A glutamate stood out among the leucine, methionine and phenylalanine side chains of a helical patch on FliS, the flagellar secretion chaperone targeted here with an antibody Fv. All structures and binding outcomes described below were computed, and none was measured.

Target sequence: MYSNAARAYFSTKVNTTSQEELVVMLFEAAIKFLEQAKIKIEEKDYQEKGNAISKTLDIIAELDSSLNTERGGEVAQNLHALYQFCQSRLLMANLKMDVQIIDEVIGMLKEVGSAFAEVIQSQKLK

Starting design: VH: QVQLVQSGAEVKKPGASVKVSCKAFGYNFFGYWIHWVRQAPGQGLEWVGWISRDGDYTRYAQKFQGRVTMTRDTSISTAYMELSRLRSDDTAVYYCARTPLGPFFGMDSWGQGTMVTVSS VL: DIQMTQSPSSVSASVGDRVTIACQASQYVESYLNWYQQRPGKAPQLLIYAASKLQSGVPSRFSGSGSGTDFTLTINSLQPEDFATYYCQQSWYYPSTFGGGTKLEIK

Predicted complex (target, then binder):
Amino acid sequence: MYSNAARAYFSTKVNTTSQEELVVMLFEAAIKFLEQAKIKIEEKDYQEKGNAISKTLDIIAELDSSLNTERGGEVAQNLHALYQFCQSRLLMANLKMDVQIIDEVIGMLKEVGSAFAEVIQSQKLK
Amino acid sequence: QVQLVQSGAEVKKPGASVKVSCKAFGYNFFGYWIHWVRQAPGQGLEWVGWISRDGDYTRYAQKFQGRVTMTRDTSISTAYMELSRLRSDDTAVYYCARTPLGPFFGMDSWGQGTMVTVSS
Amino acid sequence: DIQMTQSPSSVSASVGDRVTIACQASQYVESYLNWYQQRPGKAPQLLIYAASKLQSGVPSRFSGSGSGTDFTLTINSLQPEDFATYYCQQSWYYPSTFGGGTKLEIK
């Protein structure tokens, strides 16, 4: 189970701390921009709301393009499906200015990001 | 090979509450989201709602909003659904089911079901 | 709510037959459409997810197709264990909704 998660983004022998930390940082940044988008919706600041969502979409595209589908197996395939879903939902949220859709995406990203953070921490505690 | 095991059948009077448990066995790296789906006798399937992996997020079908509460205790791998102010038309088998990363995936493991009978 | 209309509501068939079950969504649900099999007295089991993707462990005689509003489950060369009720489910809109079911009976 853990080996497939590591293979989704990392080399076969995972020990490059900067690469692993980059994945977690990307999830954290996406969540931060989505929290900003919710604030900008409340403020009716359409330009900054659109900017925040666009930055999130860029991060999701980076996460998707970085997937190692050959080594990650079913986990990589499921992550790809998750990223495609999140992109579709965020386009709908942008159009409808719907905070509940943004919250749904935040929840999914937080839980996946937490799972990666747990793997990285357990590898460091050897 | 995830297995979901639910609590036993319940008989309740109108106006009461019921709390059904769903314990997960098996290993899953990203965890799972738990859905609740019910089936009245001789009827089709009706989605009740879901709770996220960590339990921080829930979504309920509008018809159950205000009467249903979904919780989970990740330390014992158990999810709960509580339905209050029961009516006779709440009589159904209640299933828990999981999805791997988010609520839009197919429900790839189901509990055995819990019959809840509401009668006076 | 998105209505999911299944047809036929029941079908009688013989072992070895090909059966096609249709599912129509009242609004565009992309490809977020799943198919389940429910044998009498049992919980549902996932057959197809994302309209056309076969769940692990499901026999290849099952296939799904379609997108948008019109979806099809096909069972090639029916086996005795395939006599069950089949449900489609959309997972794009809340509440998630199921079709009314198609009961497949032995002829």

Numbering is sequential along each chain. Antibody residues are marked VH or VL, and unmarked residues belong to FliS. At the start, CDR-H2 met that glutamate, Glu111, while CDR-H3 lay against Leu79, Leu82, Phe85 and Met108. Each trial was compared with the reference, the best design up to that point.

Trial 1 changed VH Asn28 to Leu in CDR-H1, where the asparagine had only grazed Met1. The variant ranked far lower and could not be placed reliably on FliS. So faint a contact did not explain the drop.

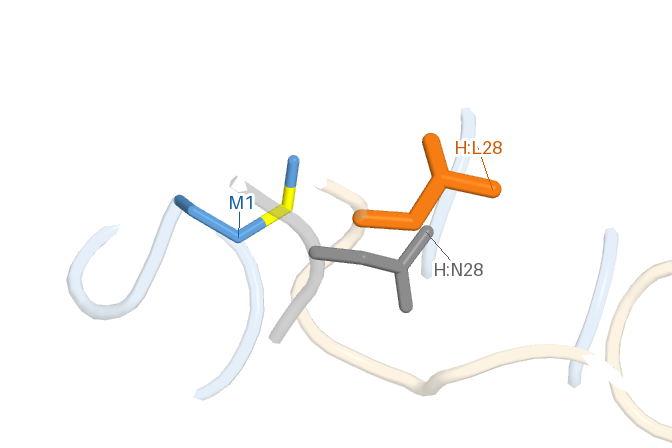
VH Asn28 to Leu beside Met1, with the old side chain in gray, the new one in orange and the target in blue. The close-ups each come from a single predicted structure, whose polar contacts are dashed; a bond that most other predictions lack is treated as absent in the text.

Trial 2 made two CDR-H3 substitutions, VH Gly102 to Ala and VH Phe104 to Pro. The glycine had brushed Met108, and the phenylalanine had nestled among Ala81, Leu82, Phe85 and Met108. The pair was predicted to impair binding and gave no dependable pose. Taking a ring out of this hydrophobic patch was a plausible cause, although either substitution could also have reshaped the loop.

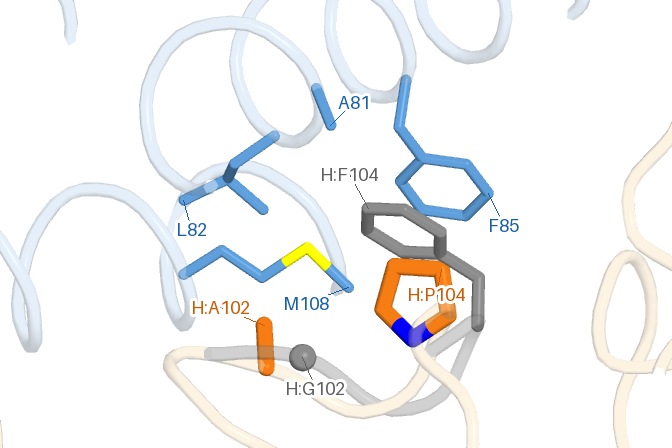
VH Gly102 to Ala and VH Phe104 to Pro, with Ala81, Leu82, Phe85 and Met108.

In trial 3, VH Asp54 to Arg reversed a charge in CDR-H2. The aspartate had rested against Glu111, hydrogen bonding to it through the backbone while bringing like charges together. This design ranked far lower, with its placement unresolved. Opposite charge alone was evidently insufficient, perhaps because arginine was too long for this turn.

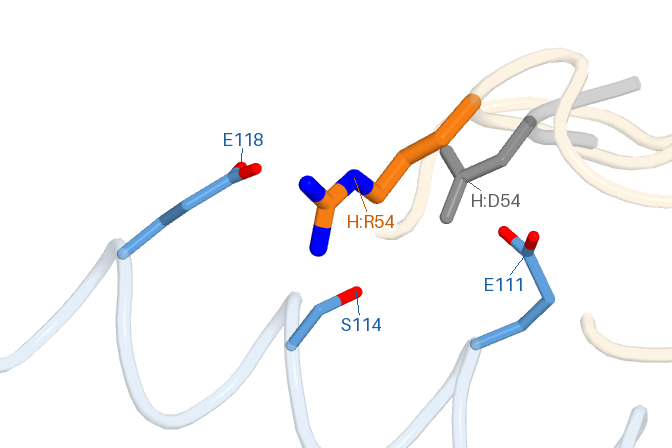
VH Asp54 to Arg near Glu111, Ser114 and Glu118.

Trial 4 combined VH Arg53 to Leu with VH Tyr57 to Val in the same loop. The arginine had lain against Glu111 and hydrogen bonded with it, and the tyrosine had covered Gly107. Predicted binding was greatly impaired, and no trustworthy complex emerged. Lost polar contacts, lost ring packing or both could have been responsible.

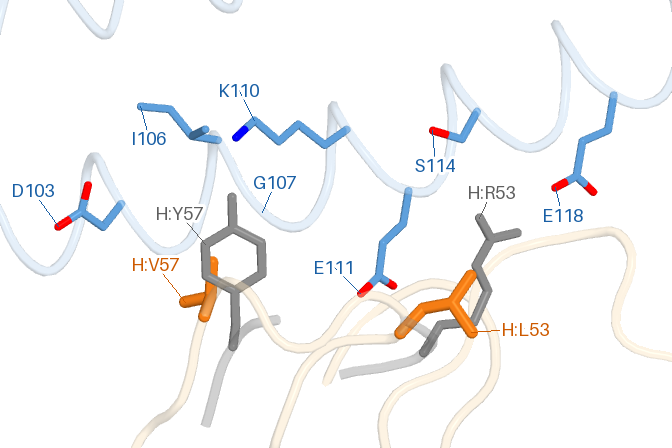
VH Arg53 to Leu and VH Tyr57 to Val, with target residues including Gly107, Lys110 and Glu111.

Trial 5 altered only the residue over Gly107, changing VH Tyr57 to Asn. It ranked far below the reference and lacked a convincing pose. Glycine leaves a shallow spot on a helix that an aromatic ring can cover, and the short, polar asparagine probably could not do the same.

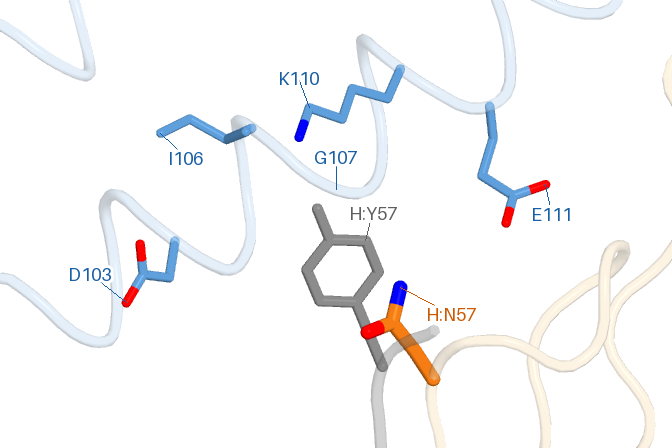
VH Tyr57 to Asn opposite Asp103, Ile106, Gly107, Lys110 and Glu111.

Trial 6, VH Tyr27 to Phe, removed the hydroxyl from a CDR-H1 ring that had leaned on Met1. The substitution was predicted to impair binding severely. No reliable pose was obtained, and the original contact offered no clear explanation.

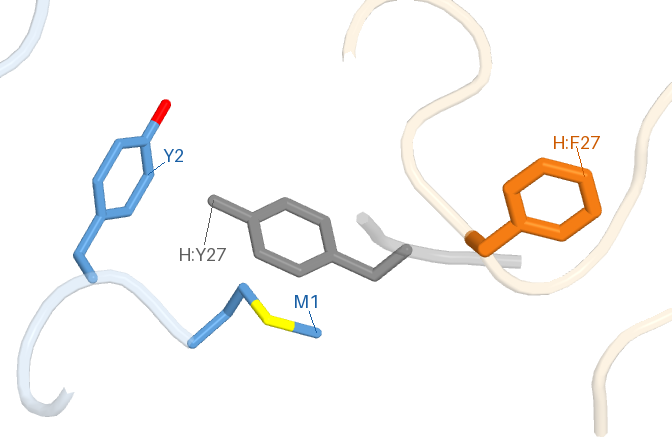
VH Tyr27 to Phe near Met1 and Tyr2, with the variant overlaid on the reference pose.

Trial 7 paired VH Trp33 to Tyr in CDR-H1 with VH Asp54 to Ser. The tryptophan had pressed against Met108 and Glu111 and hydrogen bonded to the latter, close to the aspartate's negative charge. The variant ranked far higher and became the reference.

VH Ser54 kept the backbone hydrogen bond to Glu111 and added one from its side chain. VH Tyr33 only skimmed Met108 and Glu111, while VH Ser52 and VH Tyr57 gained packing against the glutamate. Replacing a repelling carboxylate with a small hydrogen bond donor probably helped, which would also fit the poor result with bulky arginine. The two substitutions were not separated, however, so neither could take the credit.

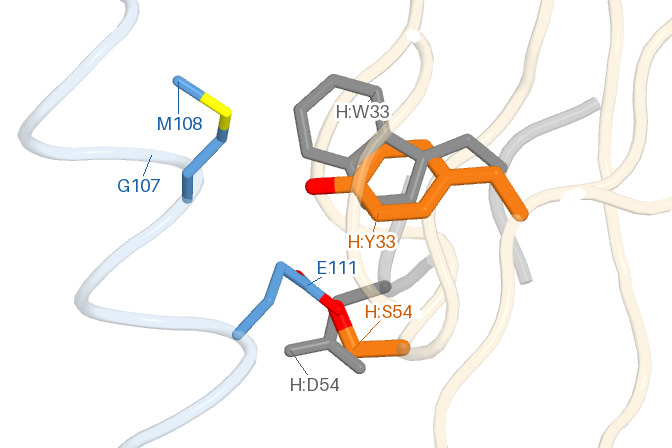
VH Trp33 to Tyr and VH Asp54 to Ser around Gly107, Met108 and Glu111.

Trial 8 introduced VH Phe29 to Val and VH Arg53 to Pro. In the current reference, the CDR-H1 phenylalanine had no consistent target contact. The arginine had formed salt bridges with Glu111 and Glu118 and hydrogen bonds with Glu111 and Ser114. Together the substitutions were predicted to improve binding, and both were carried forward.

VH Val29 likewise made no lasting contact, and VH Pro53 simply rested on Glu111. The contacts did not account for the gain. Proline may have steadied the turn that presented the neighboring serines, but the valine could also have contributed.

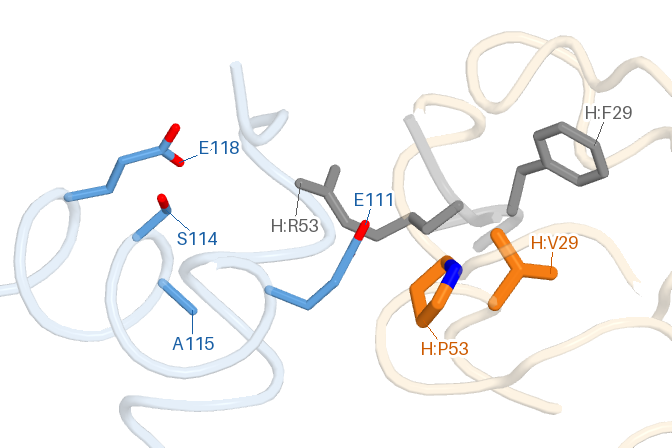
VH Phe29 to Val and VH Arg53 to Pro, with Glu111, Ser114, Ala115 and Glu118.

Trial 9 changed VH Phe30 to Thr in CDR-H1 and VL Trp92 to Glu in CDR-L3. The phenylalanine had touched Tyr2, Ala6, Phe10 and Ala115. The tryptophan had spanned Phe85, Ser88, Arg89 and Met92, with a backbone hydrogen bond to Arg89. The result ranked far lower.

VH Thr30 retained only Ala115, and VL Glu92 kept only the backbone bond, forming no salt bridge with Arg89. Elsewhere, VH Tyr57 gained contact with Lys110 and VL Tyr93 with Arg89, but VL Tyr94 lost its hydrogen bond to Glu104. The new contacts apparently could not make up for what was lost.

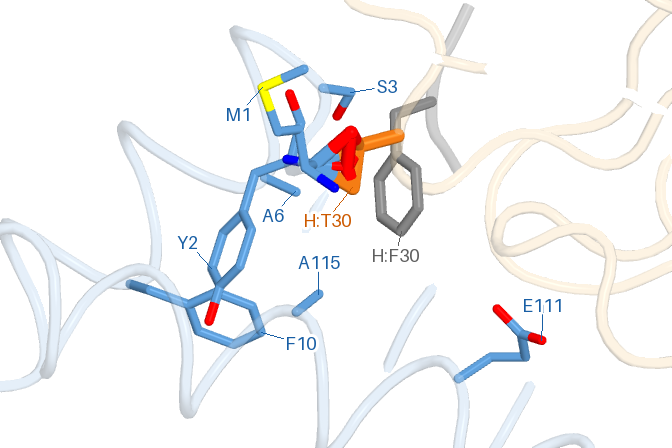
VH Phe30 to Thr among target residues including Tyr2, Ala6, Phe10 and Ala115.

Trial 10 brought in VH Ser54 to Arg and VH Phe104 to Lys. The serine had hydrogen bonded to Glu111, and the ring had occupied the patch around Leu82 and Phe85. Binding was predicted to be much impaired, and the pose was uncertain. Crowding near Glu111 and placing a charge on a hydrophobic surface were both plausible costs.

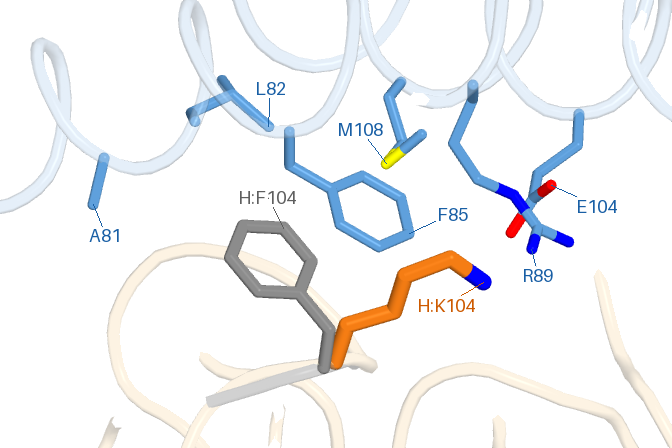
VH Phe104 to Lys overlaid on the reference pose, with target residues including Leu82, Phe85 and Met108.

In trial 11, the substitutions were VH Pro100 to Gly and VH Leu101 to Arg. Both CDR-H3 residues had contacted Asn78, and the leucine had also reached Leu79. The design ranked far lower and had no well-defined placement. Glycine may have loosened the loop, and arginine was probably a poor partner for Leu79.

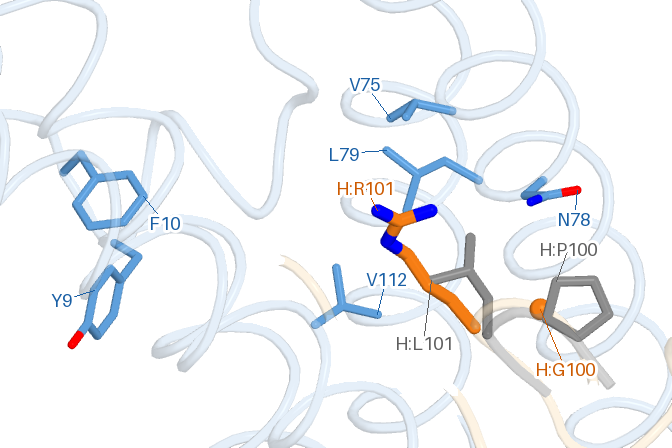
VH Pro100 to Gly and VH Leu101 to Arg, with target residues including Val75, Asn78 and Leu79.

Trial 12 tested VH Tyr33 to Asn with VH Pro53 to Leu. The tyrosine had made glancing contact with Met108 and Glu111, and the proline had sat against Glu111. A large impairment of binding was predicted, without a credible pose. The ring may have supported the surrounding loops, or the proline may have held the turn in shape.

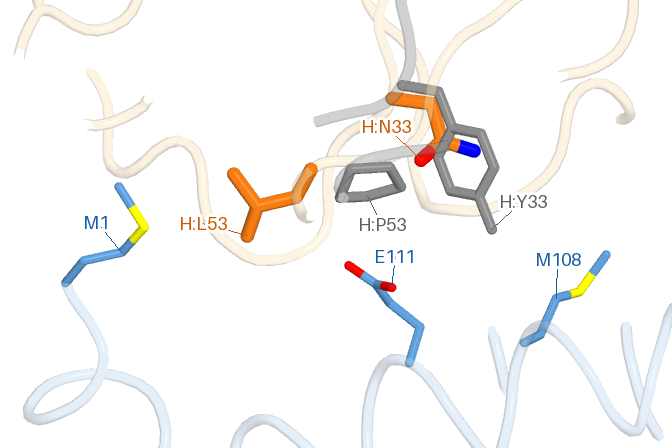
VH Tyr33 to Asn and VH Pro53 to Leu near Met1, Met108 and Glu111.

Trial 13 joined VH Tyr33 to Phe with VL Tyr32 to Val. The former tyrosine had lightly touched Met108 and Glu111, while the latter, in CDR-L1, had lain against Phe85. This pair ranked far below the reference, and its contacts could not be assigned with confidence. Valine may have fallen short of Phe85, though the missing VH hydroxyl could also have mattered.

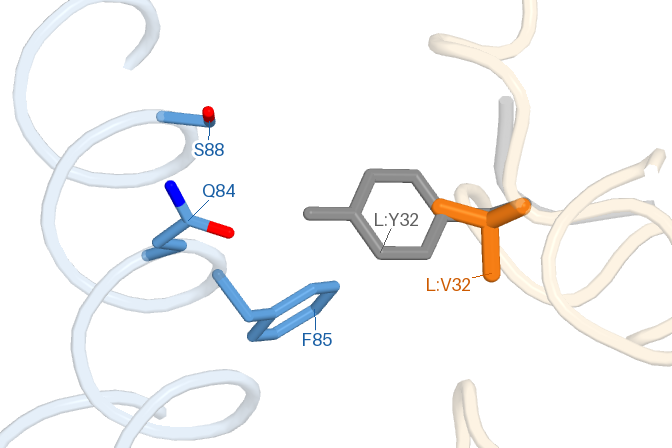
VL Tyr32 to Val beside Gln84, Phe85 and Ser88, overlaid on the reference pose.

Trial 14 made the single substitution VH Phe30 to Thr, replacing the ring that had met Tyr2, Ala6, Phe10 and Ala115. It ranked higher and became the reference. The threonine scarcely reached Ala115, so new contacts did not explain the improvement. A small polar residue may simply have suited this edge of the interface. The result also pointed to VL Trp92 to Glu as the likely source of the drop in trial 9.

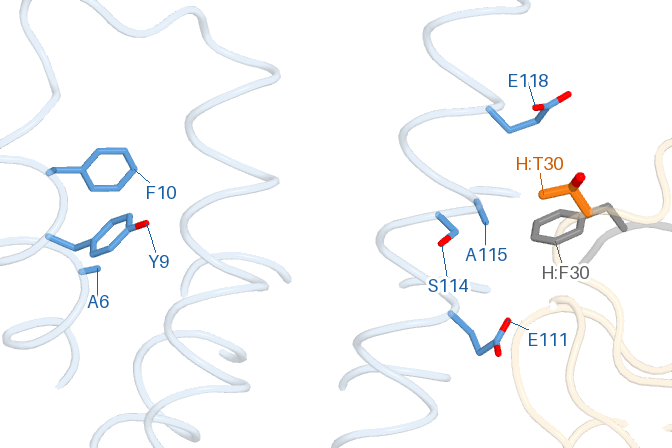
VH Phe30 to Thr, with target residues including Ala6, Phe10 and Ala115.

Trial 15 changed VH Tyr57 to Ser, where the ring had covered Gly107 and Glu111. The substitution was predicted to impair binding and was not kept. The serine made no persistent contact, and VL Tyr94 lost its hydrogen bond to Glu104. One like-charge pairing, VH Asp56 with Glu111, disappeared as another, VH Asp108 with Glu74, appeared. As with asparagine and valine, a shorter side chain seemed unable to replace the ring.

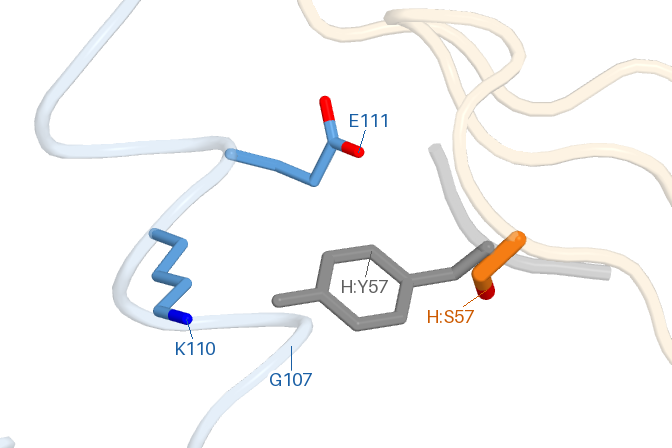
VH Tyr57 to Ser opposite Gly107, Lys110 and Glu111.

The best design overall came from trial 14 and ranked far higher than the start, with a confidently predicted interface. It carried VH Phe29 to Val, VH Phe30 to Thr, VH Trp33 to Tyr, VH Arg53 to Pro and VH Asp54 to Ser, with VL unchanged.

Final design: VH: QVQLVQSGAEVKKPGASVKVSCKAFGYNVTGYYIHWVRQAPGQGLEWVGWISPSGDYTRYAQKFQGRVTMTRDTSISTAYMELSRLRSDDTAVYYCARTPLGPFFGMDSWGQGTMVTVSS VL: DIQMTQSPSSVSASVGDRVTIACQASQYVESYLNWYQQRPGKAPQLLIYAASKLQSGVPSRFSGSGSGTDFTLTINSLQPEDFATYYCQQSWYYPSTFGGGTKLEIK

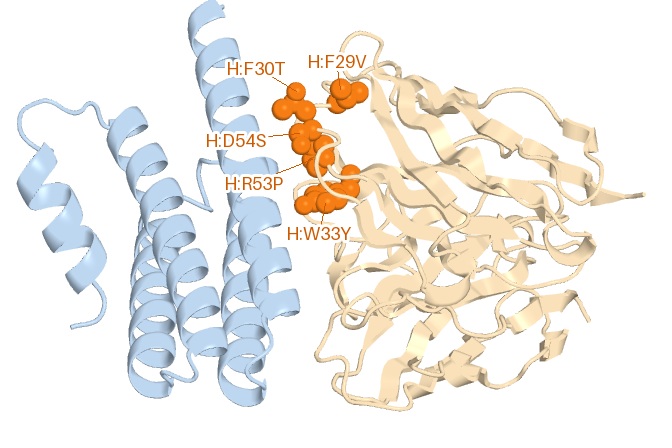
The final complex, with FliS in pale blue, the Fv in pale orange and side chains that differ from the start as orange spheres.

Around Glu111, the predictions favored small, neutral hydrogen bond donors, VH Ser52 and VH Ser54, on either side of VH Pro53, with the ring of VH Tyr57 over Gly107. Along the hydrophobic face, they favored nonpolar and aromatic side chains: VH Leu101 at Leu79, VH Phe104 among Leu82, Phe85 and Met108, and VL Tyr32 and VL Trp92 at Phe85. VH Pro103, VH Phe105 and the hydrogen bond from VL Tyr94 to Glu104 completed the modelled interface, although these residues, like VH Ser52, were never varied.

In CDR-H1, the predictions preferred threonine to phenylalanine at VH position 30 and favored keeping VH Tyr27, VH Asn28 and VH Tyr33 despite their sparse contacts. They disfavored arginine at VH position 54, short side chains at VH position 57 and charges on the hydrophobic face. Much of this evidence came from paired substitutions, so it supported the overall pattern more firmly than each individual choice.